The target is the Halobacterial output domain-containing protein.

Target sequence: MTPTTDGQFRVLDVRGETARLADCETHEPVDVTLDGDAVRPGYRVDAALAWEDGTARFETLDVVERTLLGYADGVTNLFEVALDVWEEAKREGLGVNARTTYDTDSEPNGAVYTFAEQPGERDVFADLRAGALPLEPLVDRLQEHADPPHEVFVLRPATHDFVLVYLVASKESVLANTVRDTYDLPRPSEPEP

Starting minibinder sequence: GNPDFKSDEDAREFILREIKKAEEKAKKYVGWVGPFADWVLSRTRELIEEGKFNEALFLVRLL

Nothing here has been measured: every structure and every effect on binding is a model's prediction.

## W32L

Does W32L make the binder less sticky toward the target? No, it is predicted to become stickier.

In the starting design, Trp32 on the binder's second helix lies against the target's Ala98, Arg99, Thr100, Ala111, Tyr113, Arg141, Leu142 and His145, and hydrogen-bonds to Thr100. Leucine keeps only the packing with Ala98, Arg99 and Tyr113, plus a backbone hydrogen bond to Tyr113. The binder's Leu62 also loses touch with target Arg122.

Lost contacts don't explain a gain, though leucine's branched, nonaromatic shape may sit more comfortably here. This variant becomes the parent, the design on which further substitutions are made and judged.

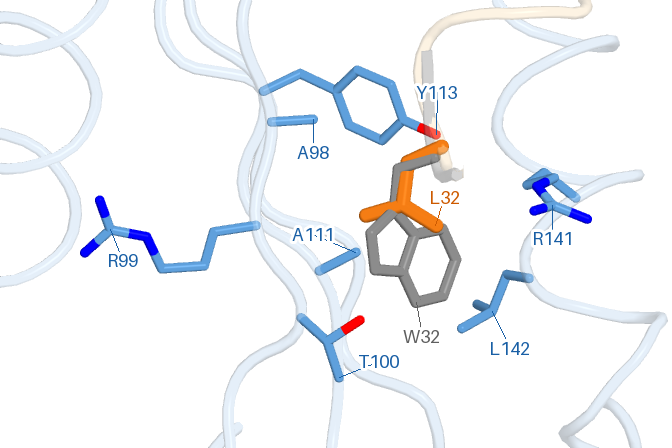
W32L beside target Ala98, Arg99, Thr100 and Tyr113, with the old side chain in gray, the new one in orange and target residues in blue. Each close-up shows one of several predicted models, with close polar atoms joined by dashes; only those that persist from model to model count as bonds in the text.

## K25S

Is the K25S variant the better binder? No, it is predicted to be worse than the parent.

Lys25, on the binder's first helix, hydrogen-bonds to the backbone of target Gly93. Serine is probably too short to reach, and makes no lasting contact. The backbone bond between binder Leu63 and target Gly95 goes too. New contacts from binder Arg43 to target Thr26 and from binder Leu62 to target Val96 apparently don't compensate, so Lys25 stays.

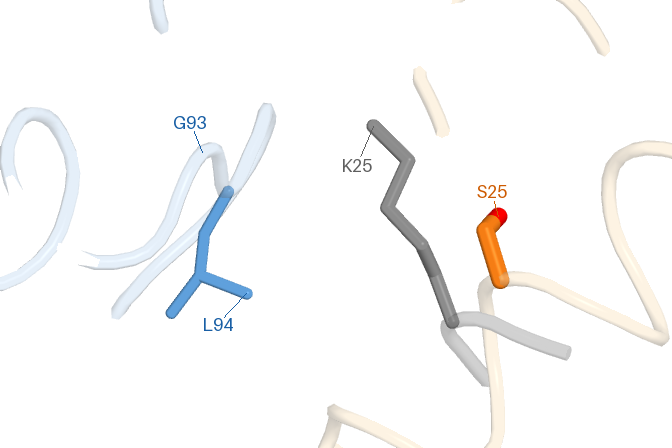
K25S with target Gly93 and Leu94.

## F36E

How does F36E compare with the parent? It is predicted to underperform by a wide margin.

Phe36, on the binder's second helix, rests in a hydrophobic patch formed by the target's Val96, Phe115, Pro134 and Leu138. With glutamate, the model cannot place the binder reliably. Burying a carboxylate means stripping away its water, and these nonpolar neighbors likely offer little in return.

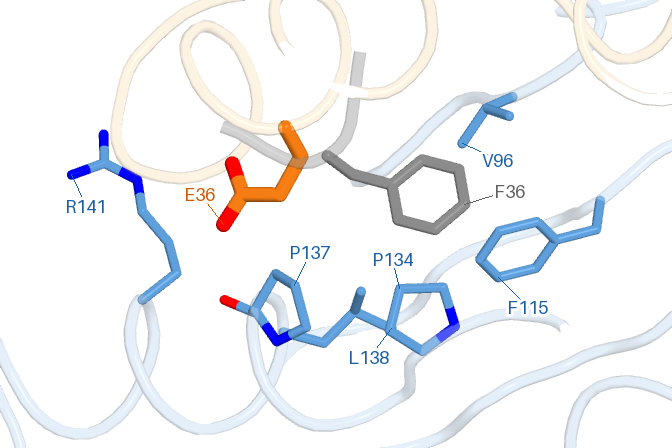
F36E overlaid on the parent's pose, among target Val96, Phe115, Pro134 and Leu138.

## Y29M

Does Y29M affect how the binder holds the target? It seems to: predicted binding improves.

Tyr29 sits in the loop between the binder's first and second helices, touching target Leu94 and Val96. Methionine keeps only Leu94, while the binder's Leu32 gains contact with target Arg141. A flexible hydrophobic chain may cover Leu94 well enough while letting the next helix settle against the target. Y29M joins W32L in the parent.

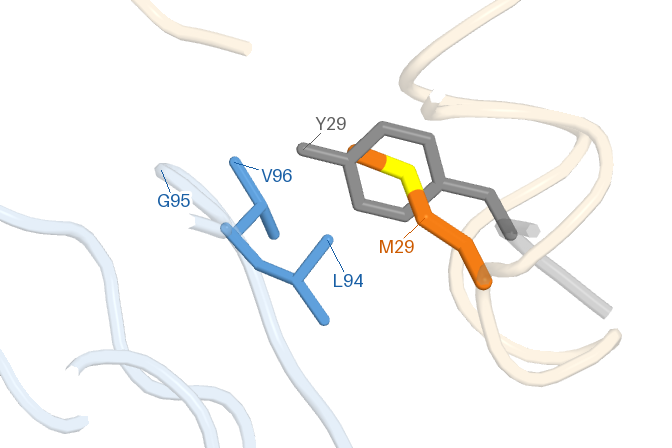
Y29M next to target Leu94, Gly95 and Val96.

## V33M

With V33M in the binder, would the complex be more or less stable? Much less stable, the model predicts.

Val33, on the binder's second helix, meets Val96 and Asn97 on a target strand. Methionine keeps Val96 but trades Asn97 for Tyr113. Binder Leu62 gains a backbone bond to target Val96, yet binder Leu32, Phe36 and Leu63 lose their respective contacts with target Arg141, Pro134 and Gly95. Such scattered losses suggest that the longer side chain nudges the binder out of its seat.

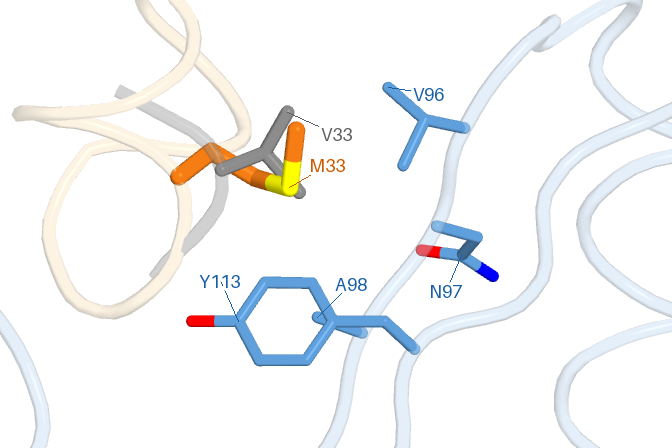
V33M with target Val96, Asn97, Ala98 and Tyr113.

## W39V

Is the binder less sticky with W39V? Yes, it is predicted to be far less sticky.

Trp39, farther along the binder's second helix, spreads its rings across target His27, Leu133 and Pro134. The valine variant has no dependable bound structure. Valine is hydrophobic too, but it probably lacks the reach and flat surface needed to span these residues.

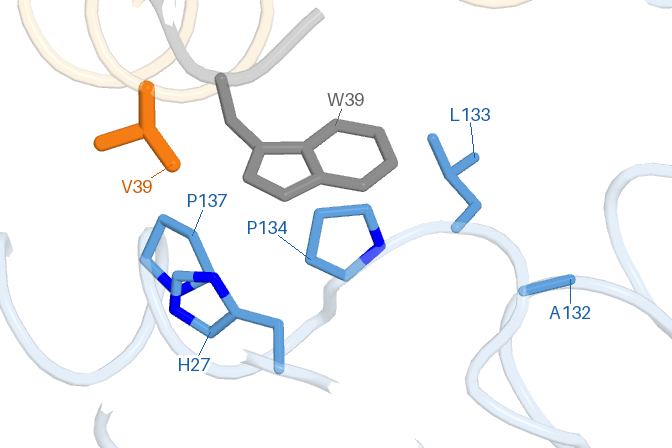
W39V near target His27, Leu133 and Pro134.

## W39F

Does W39F give the better binder? No, the prediction is much worse.

Phenylalanine keeps an aromatic ring where the binder's Trp39 meets target His27, Leu133 and Pro134, yet the model finds no convincing way to dock it. Being aromatic is apparently not enough. The site may depend on the breadth and shape of tryptophan's fused rings.

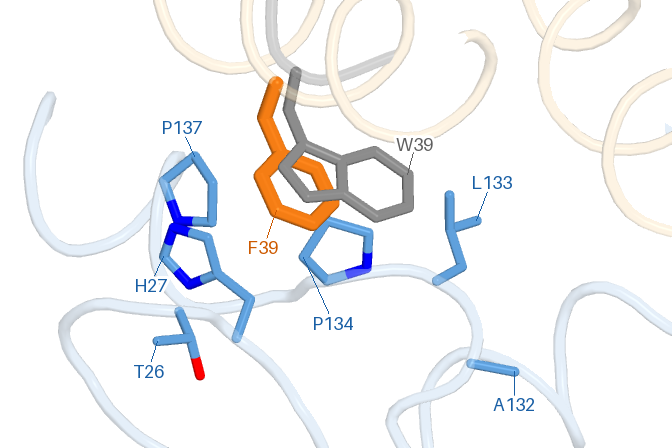
W39F with target Thr26, His27, Leu133 and Pro134.

## L62K

How does the binder fare with L62K? It is expected to fall far short of the parent.

Leu62, on the binder's third helix, makes a hydrophobic contact with target Leu133. With lysine there, the binder's position becomes uncertain. The target's Glu121 is close enough to look like a partner, but its Arg122 is nearby as well. Lost nonpolar packing and an awkwardly placed charge are plausible causes.

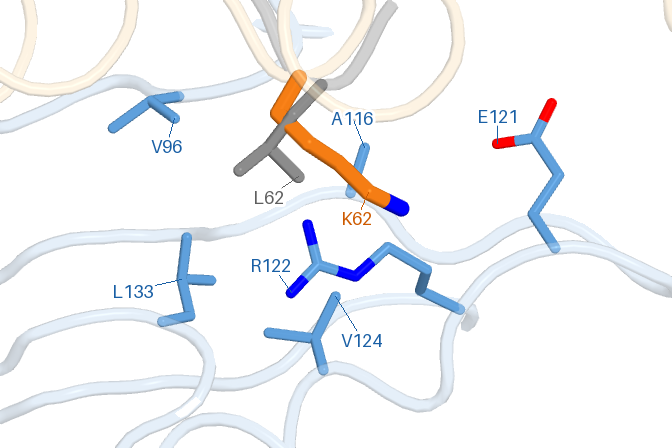
L62K among target Val96, Glu121, Arg122 and Leu133.

## L59W

Does L59W change binding? It appears to: modelled binding weakens sharply.

Leu59, on the binder's third helix, only grazes target Arg122 and Leu133. Tryptophan settles against target Leu133 and Pro134. Binder Lys28 also gains a hydrogen bond to the backbone of target Glu92, and binder Leu32 reaches target Thr100 and Ala111.

However, Leu32 loses its backbone bond to target Tyr113 and its packing with Arg141, and binder Gly31 loses its backbone bond to that same arginine. The bulky ring may win its own contacts by displacing the second helix.

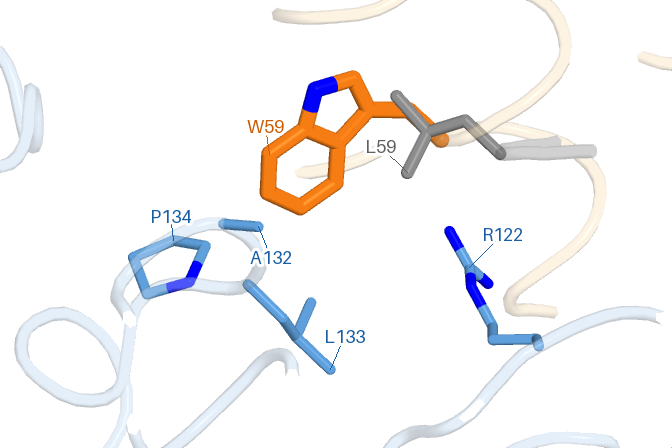
L59W beside target Arg122, Leu133 and Pro134.

## L62D

Could L62D weaken the interaction? Yes, it is predicted to weaken it greatly.

Aspartate puts a short, negatively charged side chain where the binder's Leu62 leans on target Leu133, and no trustworthy complex emerges. Since lysine also does badly, the sign of the charge is probably not the issue. This position seems to need a nonpolar side chain despite its charged neighbors.

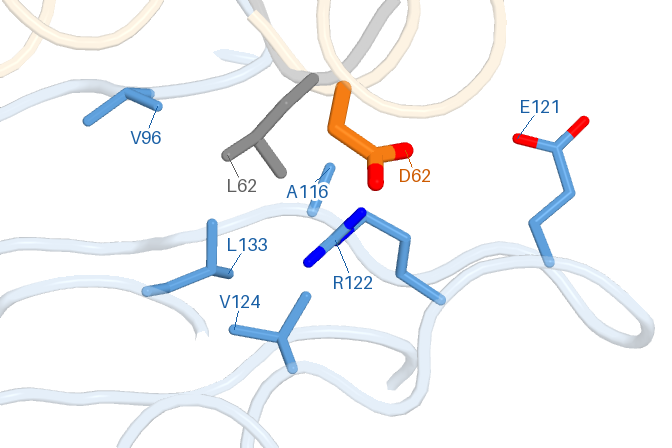
L62D overlaid on the parent's pose, with target Glu121, Arg122, Val124 and Leu133.

## L32Y

Would L32Y make the complex more or less stable? The computed complex is far less stable.

The binder's Leu32 nestles against target Ala98, Arg99, Tyr113 and Arg141. Tyrosine retains the backbone hydrogen bond to Tyr113, but of that packing only Arg141 remains. Its rigid ring apparently cannot lie against the target's strands as leucine does, and the backbone bond seems insufficient without that fit.

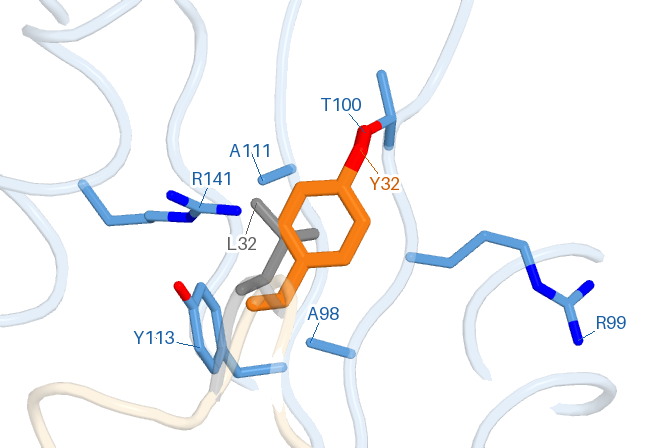
L32Y with target Ala98, Arg99, Tyr113 and Arg141.

## L32F

Does the binder lose stickiness with L32F? Yes, it is predicted to lose a great deal.

Where the binder's Leu32 fits against target Ala98, Arg99, Tyr113 and Arg141, phenylalanine leaves the model unsure how the proteins meet. Tyrosine's hydroxyl is therefore unlikely to be the whole problem at this position. Neither is size, since the larger tryptophan is accommodated in the starting design. The exact shape of the side chain probably matters more.

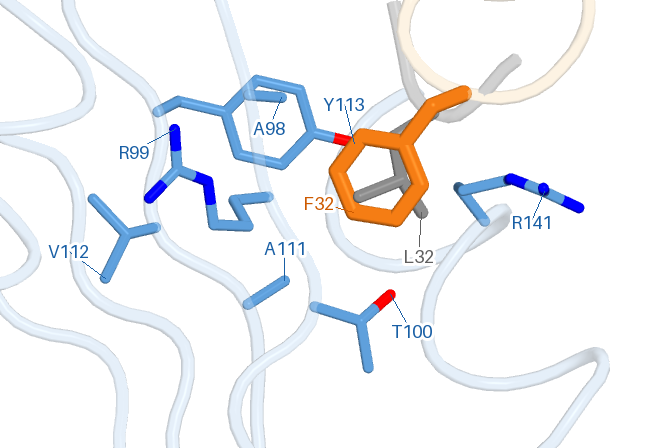
L32F among target Ala98, Arg99, Ala111, Tyr113 and Arg141.

## W39Y

Is the W39Y variant a better binder than the parent? No, it is predicted to be far worse.

Like the binder's Trp39, tyrosine touches target His27 and Pro134. It adds a hydrogen bond to His27 and exchanges Leu133 for Pro137. Binder Lys28, Phe58 and Leu62 also gain contacts, with target Glu92, Arg122 and Phe115 respectively.

The losses elsewhere echo L59W: binder Gly31 and Leu32 let go of target Arg141, and Leu32 loses its backbone bond to target Tyr113. Tryptophan may help hold the whole second helix in position, and it stays in the parent.

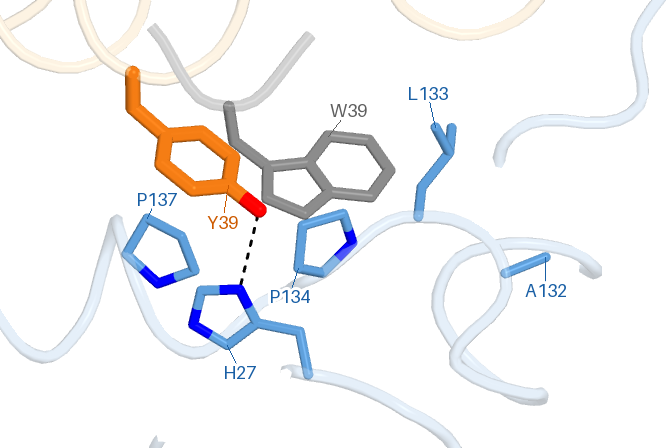
W39Y beside target His27, Leu133, Pro134 and Pro137.

## L63S

How does L63S measure up against the parent? The model expects it to do much worse.

Leu63 is the binder's last residue, and its backbone hydrogen-bonds to the backbone of target Gly95. Serine could in principle make the same bond, yet the variant cannot be placed with any certainty. The contacts don't explain this, although leucine may help keep the end of the binder in shape.

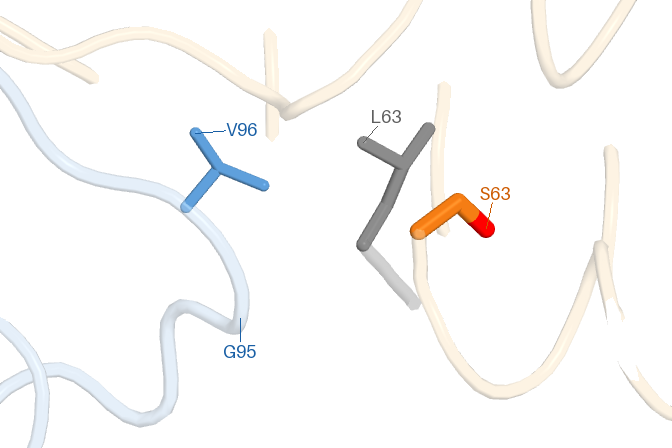
L63S overlaid on the parent's pose, next to target Gly95 and Val96.

## F36S

Does F36S make a difference to binding? It seems to: predicted binding drops steeply.

Serine is small and polar, and offers little to the patch of target Val96, Phe115, Pro134 and Leu138 that the binder's Phe36 covers. As with glutamate, there is no reliable bound arrangement. Because serine is uncharged, the likely common cause is the loss of the large hydrophobic ring.

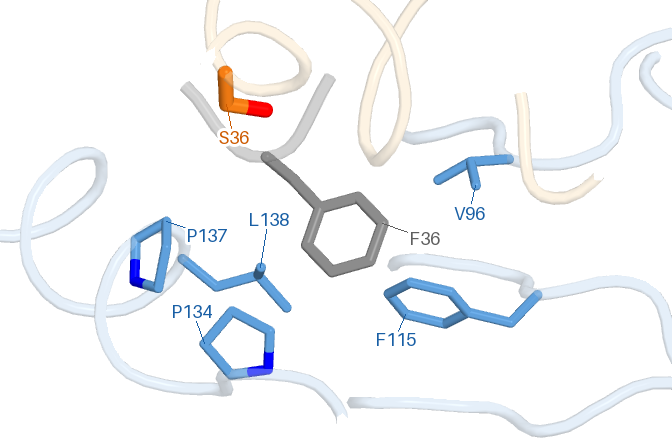
F36S overlaid on the parent's pose, with target Val96, Phe115, Pro134 and Leu138.

## P35G

Could P35G weaken the hold on the target? That is unlikely, as predicted binding stays about the same.

Pro35, on the binder's second helix, rests against target Arg141, whereas glycine only brushes Tyr113, Pro137 and Arg141. The binder shifts, and its Leu32 loses target Ala98, Arg99 and the backbone bond to Tyr113. In exchange, binder Lys25 meets target Leu94, and binder Lys28 forms salt bridges with target Glu88 and Glu92. These changes appear to cancel, and the parent keeps Pro35.

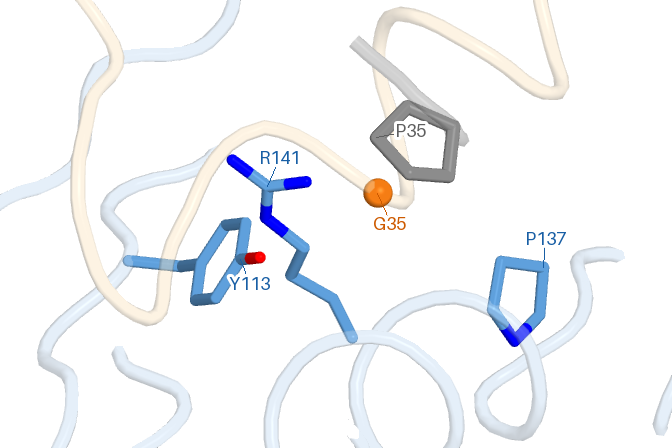
P35G near target Tyr113, Pro137 and Arg141.

## L59T

If L59T goes into the binder, is the complex more or less stable? It is predicted to be more stable.

The binder's Leu59 makes only glancing contact with target Arg122 and Leu133. Threonine forms a hydrogen bond to Arg122, and binder Lys28 gains one to the backbone of target Glu92. That Lys28 bond also appears with L59W, but here the second helix keeps its contacts. A small polar side chain seems to suit the arginine without crowding its neighbors, and L59T is kept.

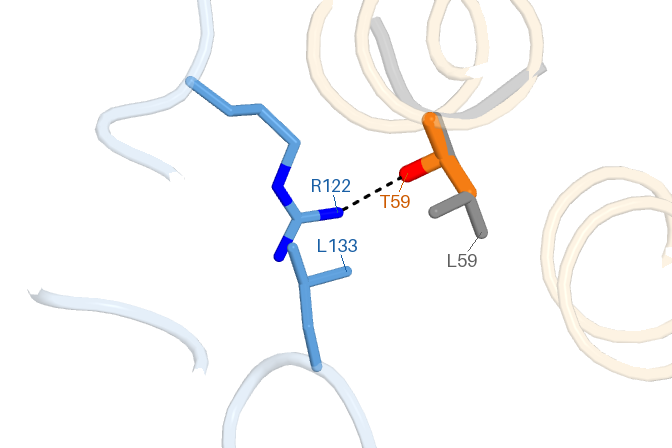
L59T with target Arg122 and Leu133.

## What this target wants

The best design overall is W32L/Y29M/L59T. It is predicted to bind far better than the starting design, and its interface is modelled with confidence.

Final sequence: GNPDFKSDEDAREFILREIKKAEEKAKKMVGLVGPFADWVLSRTRELIEEGKFNEALFTVRLL

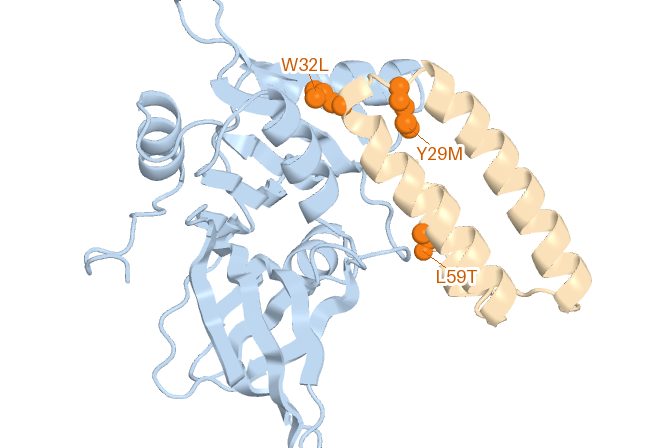
The whole final complex, with the target in pale blue, the binder in pale orange and the side chains changed by W32L/Y29M/L59T as orange spheres.

The predictions favor a closely fitted hydrophobic face on the binder's second helix. Leu32 and compact Val33 lie against the target's strands, Phe36 covers the patch around target Phe115 and Leu138, and Trp39 spans target His27, Leu133 and Pro134. Binder position 35 is more forgiving, accepting glycine as well as proline.

Around that face, they favor a long hydrogen-bond donor at binder position 25 to reach target Gly93, flexible methionine at 29 against target Leu94, and small, polar threonine at 59 beside target Arg122. Leucine remains the preferred residue among those tried at binder positions 62 and 63.

On the binder, the predictions argue against polar or charged replacements for Phe36, either charge at 62, serine at 25 or 63, and extra bulk at 33 or 59. They also discourage treating aromatic residues as interchangeable: phenylalanine and tyrosine are poor substitutes for both Leu32 and Trp39. Additional contacts appear to be worth little when they unsettle the fit of the second helix.